Engineer: The target is a thioredoxin family protein from Bacillota.

Target sequence: MKPVLRFFMLPTCPHCKNALRYMDELRAESPQYADVSITTINETLQPDIAKQYSYYLVPAFFLDDNKLHEGVPSKDLIRGVFDQYLAAEGKH

Starting minibinder sequence: MSVERVIERTNEMYGHPSPKMRRKILAMEDLSDEEMIEELYEMLEEGGNENEEMFREFVEALQ

In silico complex, binder last:
């Protein structure tokens, strides 16, 4: 059973753009992050999916049904998100 | 406190309000300041934002 890391966002959200930049930086600096797969959910385009999850703030990150974060990101926070995904994937 | 200021300050300190949160904030337009503050605290706490000092700073910035 493979875990799914979901990223909820709005394209015009500056915090979401920062989160994307942090992801790119992490993938570029560490080989273990290069292949972290993320399912990106645009709230405007995919409201049917977004309504299945409970959060008030974007960017939001879920590992399967577990909310890892909502709101202003930092690079260290997203590193933690990637690490949690990799740990869950490794138990596969 | 204006709902526009609430949305702006939330975006600055906590994150971009989702459509659900934005609708709830806009619906608070006619509430007293105390009522708005209580609802904001409940939404932020539900999202995992439980730091009381940070919330105090947020409220001060709205006023």
């Amino acid at each position: 059973m493979k875990p799914v890391l979901r990223f909820f966002m709005l394209p015009t959200c500056p915090h979401c753009k920062n989160a994307l930049r942090y992801m790119d930086e992490l993938r570029a600096e560490s080989p273990q992050y290069a292949d972290v797969s993320i399912t990106t959910i645009n709230e405007t385009l995919q409201p049917d999916i977004a309504k299945q999850y409970s959060y008030y703030l974007v960017p939001a990150f879920f590992l399967d049904d577990n909310k890892l974060h909502e709101g202003v990101p930092s690079k260290d926070l997203i590193r933690g998100v990637f690490d949690q995904y990799l740990a869950a994937e490794g138990k596969h | 406190m204006s709902v526009e200021r609430v949305i702006e300050r939330t975006n600055e300190m906590y994150g971009h309000p989702s459509p659900k949160m934005r609708r709830k904030i806009l619906a608070m337009e006619d509430l007293s300041d105390e009522e708005m503050i209580e609802e904001l605290y409940e939404m932020l706490e539900e999202g995992g934002n439980e730091n009381e000092e940070m919330f105090r700073e947020f409220v001060e910035a709205l006023q």

Analyst: All structures and outcomes here are predictions rather than measurements, so real binding may differ.

Engineer: The first design makes two replacements in the binder, G15Q in a loop and M43G in helix 3. How does it fare?

Analyst: It ranks far lower than the start, which remains the incumbent. Gly15 originally grazes target His15, Leu57, Val58, Gly71 and Val72, while Met43 rests against target Tyr56. The variant has no reliable predicted placement. Glutamine may crowd a tight spot, and glycine may weaken the helix, but their effects cannot be separated.

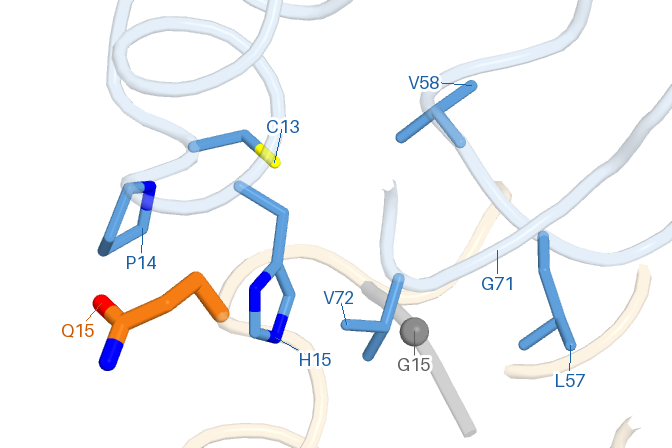
G15Q is overlaid on the earlier pose near target Cys13, His15, Leu57, Val58 and Val72, with the old side chain gray, the new one orange and target residues blue. Throughout, dashed lines are the polar contacts of just the one model drawn; the discussion ignores those that don't recur across predictions.

Engineer: What about G15V with H16F, both in that loop?

Analyst: The modelled interface deteriorates sharply. His16 lies against target Cys13 and Val58 and shares a backbone hydrogen bond with the latter, but no dependable arrangement emerges after the replacements. Branched valine may not fit where glycine does, though either change could be responsible.

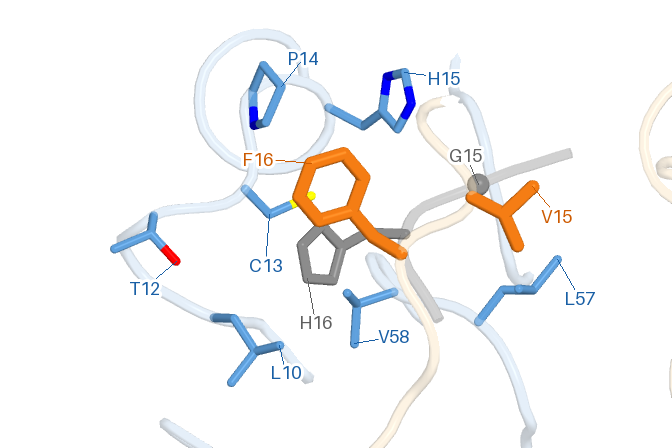
G15V and H16F appear with target Leu10, Thr12, Cys13, Pro14, His15, Leu57 and Val58.

Engineer: And H16Y alone?

Analyst: It ranks higher and becomes the incumbent. Tyr16 keeps histidine's contacts, reaches target Leu10, Thr12 and Pro14, and hydrogen bonds to Thr12. The larger ring and its hydroxyl seem to suit this mostly nonpolar patch with a polar edge. That also casts suspicion on valine in the previous design, although phenylalanine has not been assessed alone.

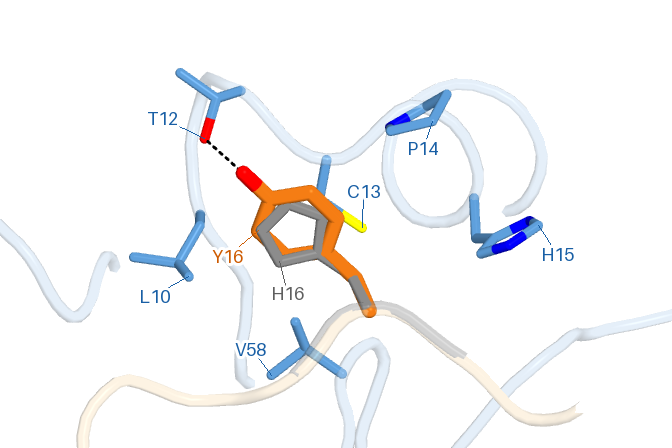
H16Y is shown beside target Leu10, Thr12, Cys13, Pro14, His15 and Val58.

Engineer: With Tyr16 carried forward, what does M21I in helix 2 do?

Analyst: It is expected to reduce affinity greatly. Met21 nestles against target Tyr56 and Leu57, whereas the isoleucine variant cannot be placed with confidence. Both side chains are hydrophobic, so shape probably matters: flexible methionine may reach where a shorter, branched residue cannot.

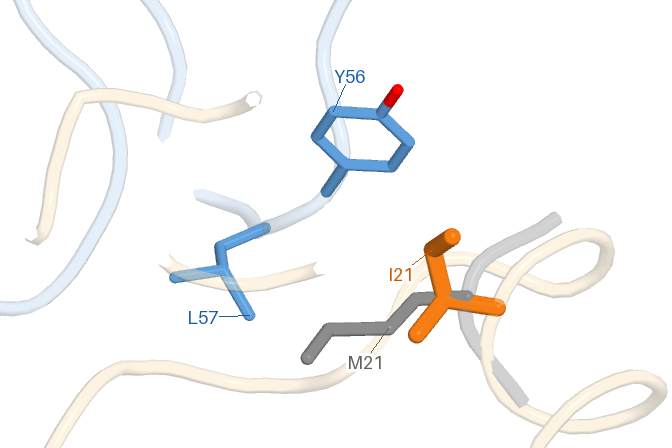
M21I is shown with target Tyr56 and Leu57.

Engineer: How does E46V in helix 3 compare?

Analyst: This design ranks lower. Glu46 leans on target Tyr56, while Val46 makes no lasting contact with the target. Valine is probably too short to reach the ring, and it is also less favorable in a helix.

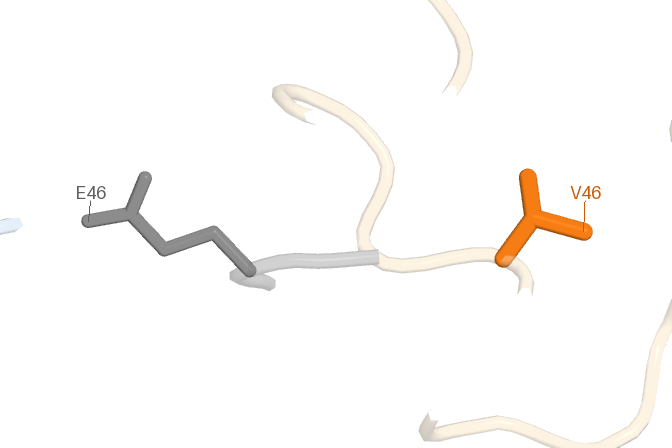
E46V is shown with the old binder overlaid on the new pose and no target residue near enough to draw.

Engineer: Suppose Y14E in helix 1 is paired with L44F in helix 3.

Analyst: The modelled interface deteriorates greatly. Position 14 keeps its backbone hydrogen bond with target Val72, and position 44 goes from brushing target Leu57 to resting on Tyr56. Binder Ser18 gains a hydrogen bond to target Glu43, and binder Lys20 bonds to the backbone of target Ala50 and Tyr53. However, binder Asn11 loses its bonds to target His15, and Ser18's side chain lets go of the target Tyr56 backbone. The gains apparently fail to compensate, and neither replacement can be blamed alone.

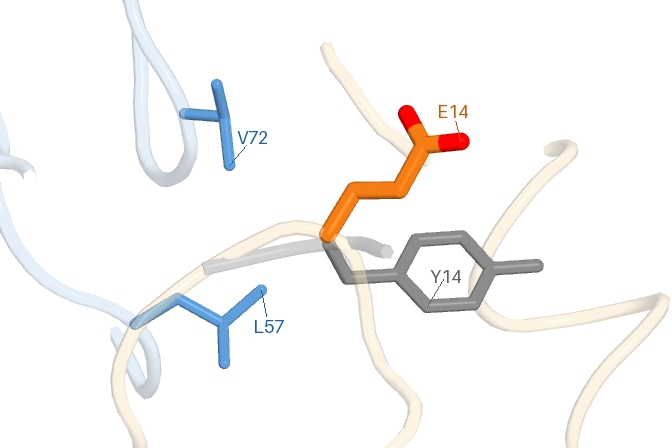
Y14E appears beside target Leu57 and Val72.

Engineer: What happens with S18M, in the loop before helix 2?

Analyst: It ranks far lower. Ser18 sits against target Tyr55 and Tyr56, bonding to the Tyr56 backbone through both its own backbone and its hydroxyl. Met18 instead touches target Leu57 and Val58, and the binder shifts. Binder Tyr14 trades its bond with target Val72 for contacts with His15 and Leu57, and binder Asn11 loses its bonds to target His15. A small polar residue seems to hold this loop in register.

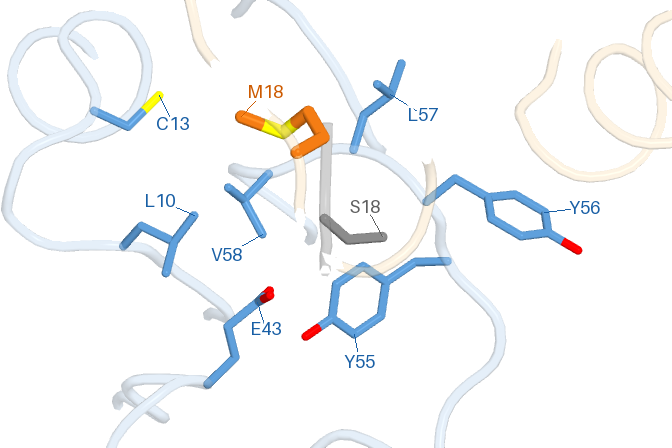
S18M is shown among target Leu10, Cys13, Glu43, Tyr55, Tyr56, Leu57 and Val58.

Engineer: And reversing a charge in helix 2 with K24E?

Analyst: The ranking is about level, so the incumbent keeps Lys24. Both side chains lie against target Tyr56, and glutamate adds a hydrogen bond to it without evident benefit. Contact with the ring may matter more than the sign of the charge.

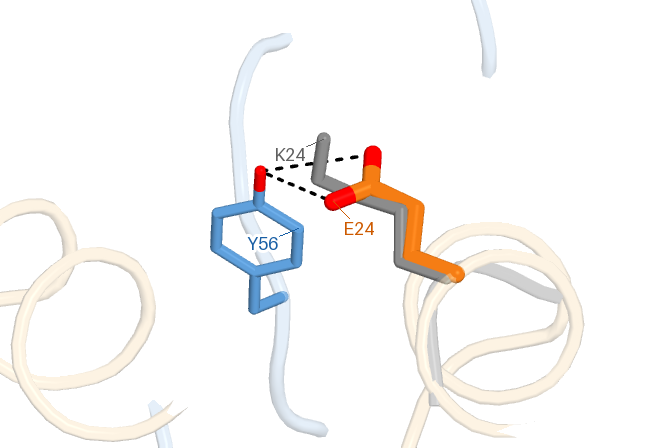
K24E appears next to target Tyr56.

Engineer: What does N49H do, in the loop after helix 3?

Analyst: The modelled interface improves, making this the new incumbent. Asn49 only skims target Leu57, whereas His49 hydrogen bonds to the backbone of target Glu70. Histidine's slightly longer reach plausibly gives the binder an extra attachment on that strand.

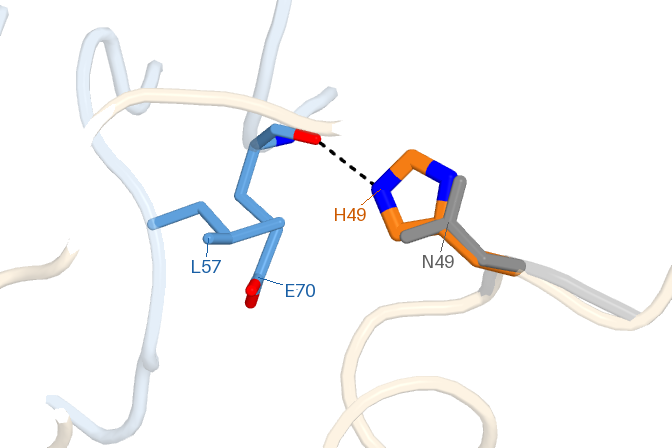
N49H is shown with target Leu57 and Glu70.

Engineer: Keeping His49, how about Y16H together with A27G in helix 2?

Analyst: The pair is expected to reduce affinity, so Tyr16 stays. His16 retains the contacts with target Cys13 and Val58 but gives up Leu10, Thr12 and Pro14. Position 27 has no persistent target contact either way. The earlier gain from tyrosine points to the reversal as a cause, though glycine could also loosen the helix.

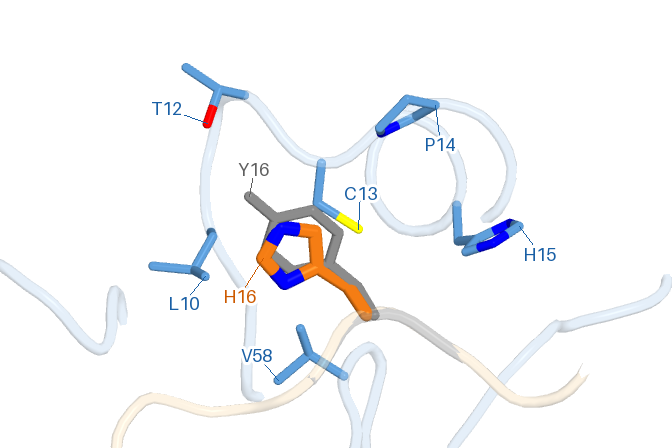
Y16H appears with target Leu10, Thr12, Cys13, Pro14, His15 and Val58.

Engineer: Where does L44H in helix 3 rank?

Analyst: Far lower than the incumbent. Leu44 has only a glancing contact with target Leu57, and His44 has none that persists. Binder Gly47 gains a backbone hydrogen bond to target Lys67, while binder His49 settles against target Leu57 and switches its bond from the backbone of Glu70 to the side chain. Leucine may support the binder's own packing and so position the following loop.

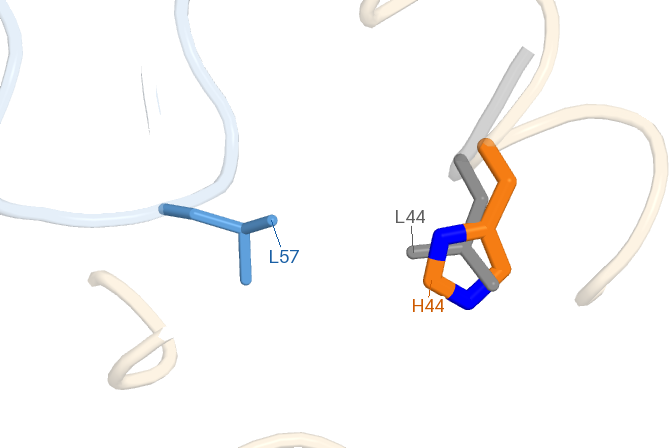
L44H is shown near target Leu57.

Engineer: And its neighbor, with M43I?

Analyst: Predicted affinity is essentially unchanged, and Met43 stays. Isoleucine rests on target Tyr56 as methionine does, although binder Met21 loses touch with target Leu57. Position 43 seems to accept branching more readily than position 21.

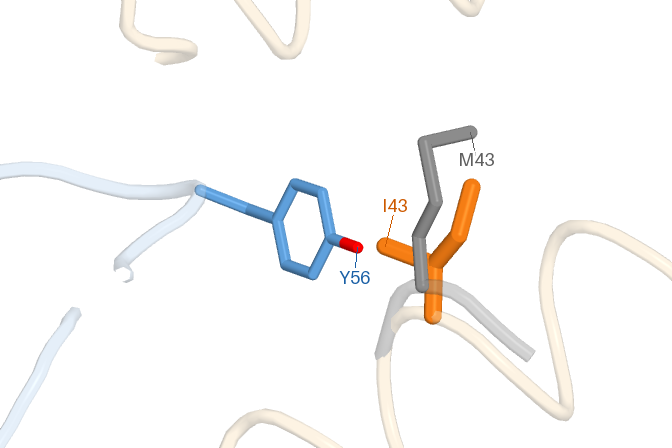
M43I appears beside target Tyr56.

Engineer: What follows from N11W in helix 1?

Analyst: The modelled interface deteriorates. Asn11 hydrogen bonds to target His15 through both backbone and side chain. Trp11 keeps the backbone bond and lays its ring against target Pro14 and His15. Its bulk may sit awkwardly against this target helix despite the added contact.

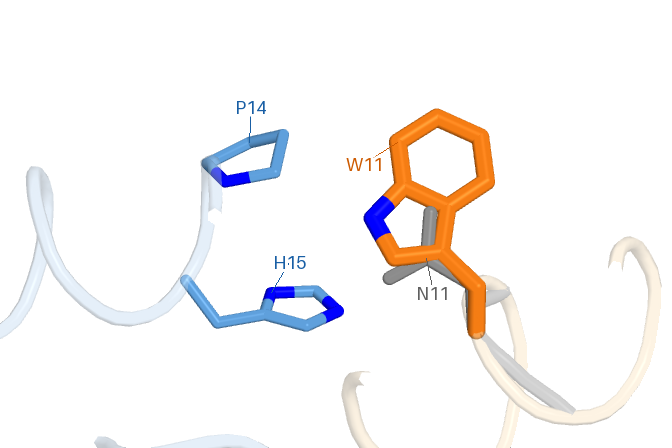
N11W is shown with target Pro14 and His15.

Engineer: How does Y14I fare, in the same helix?

Analyst: It ranks lower. The backbone bond with target Val72 survives, and Ile14 adds contact with target Leu57, so the contacts do not explain the drop.

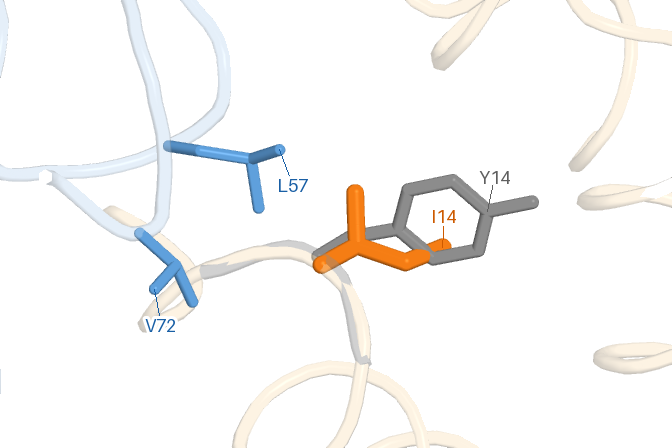
Y14I appears with target Leu57 and Val72.

Engineer: What about K20R in helix 2 combined with M43F in helix 3?

Analyst: Together they are expected to reduce affinity. Both positions still touch target Tyr56, and Arg20 adds hydrogen bonds to the backbone of target Tyr53 and Tyr55. Those contacts give no clear reason for the result. Larger side chains might crowd Tyr56, but neither replacement is isolated.

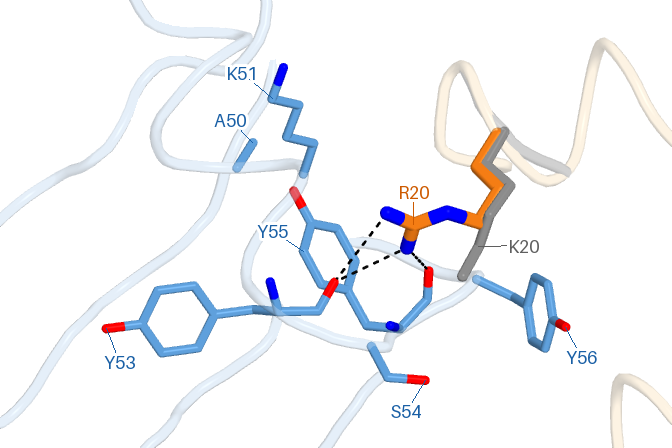
K20R is shown near target Ala50, Lys51, Tyr53, Ser54, Tyr55 and Tyr56.

Engineer: Back in helix 1, what does N11S do?

Analyst: The modelled interface holds about steady, and the incumbent stands. Ser11 keeps the backbone bond to target His15 but lacks asparagine's side-chain bond, which suggests that the latter contributes little.

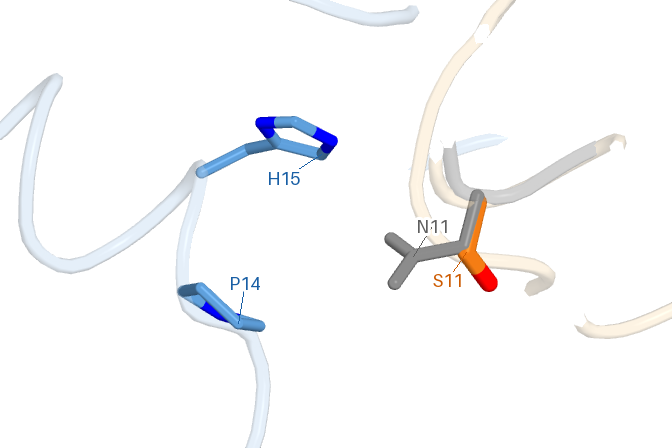
N11S appears beside target Pro14 and His15.

Engineer: And N11Q?

Analyst: It also ranks about the same, so Asn11 remains. Glutamine likewise keeps only the backbone bond to target His15. Since both polar alternatives are tolerated, tryptophan's penalty more likely comes from its large ring than from the missing bond.

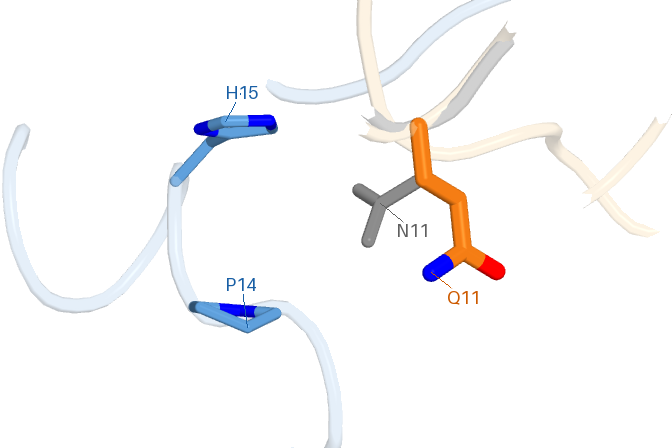
N11Q is shown next to target Pro14 and His15.

Engineer: What happens with P19Y in helix 2 and N51E in the loop after helix 3?

Analyst: This design is expected to enhance affinity, and both replacements are carried forward. Pro19 touches only target Glu43. Tyr19 keeps that contact, reaches target Leu10 and hydrogen bonds to target Thr44. Its backbone also bonds to Glu43, plausibly through the amide hydrogen that proline lacks. Position 51 makes no sustained target contact before or after. The contacts point toward Tyr19, but the gain can only be assigned to the pair.

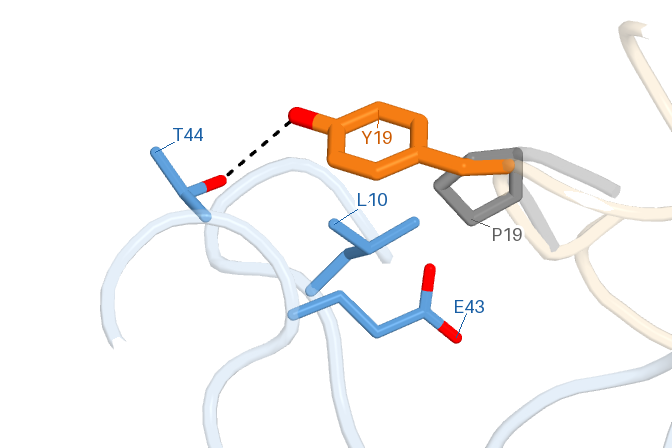
P19Y appears with target Leu10, Glu43 and Thr44.

Engineer: Which design is best overall?

Analyst: That one, which carries H16Y, P19Y, N49H and N51E. It ranks far higher than the start, and its interface is confidently predicted.

Final sequence: MSVERVIERTNEMYGYPSYKMRRKILAMEDLSDEEMIEELYEMLEEGGHEEEEMFREFVEALQ

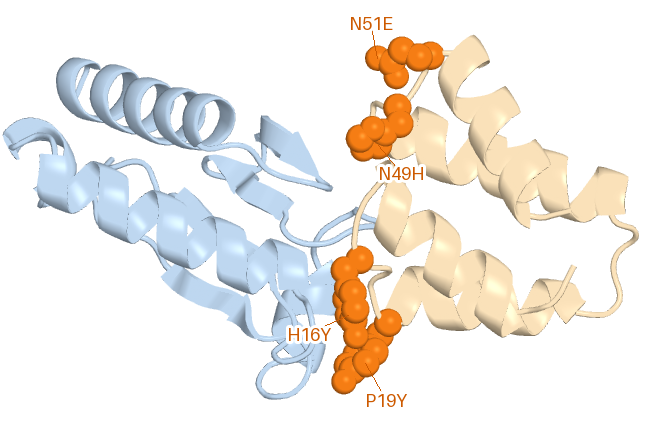
The whole final complex shows the target in pale blue and the binder in pale orange, with side chains that differ from the start as orange spheres.

Engineer: So what does this target want from a binder?

Analyst: The predictions favor backbone hydrogen bonds from binder positions 14, 16 and 18 to target Val72, Val58 and Tyr56, respectively. Along that stretch they favor tyrosine at 14, probably glycine at 15, a small serine at 18, and tyrosine at 16 to cover target Leu10, Thr12, Cys13 and Pro14. Binder Tyr19, assessed only alongside Glu51, extends the interface to target Thr44, while binder His49 reaches the backbone of target Glu70.

Target Tyr56 is the other focus, surrounded by binder Lys20, Met21, Lys24, Met43 and Glu46. Long, flexible side chains are favored there, though glutamate at 24 and isoleucine at 43 are tolerated. Binder position 11 accepts several modestly sized polar residues.

In the binder, the predictions disfavor isoleucine at 14 or 21, valine at 46, methionine at 18, tryptophan at 11 and histidine in place of Leu44. Added contacts alone are no guarantee, and the designs that rank higher add them while preserving the backbone pairing.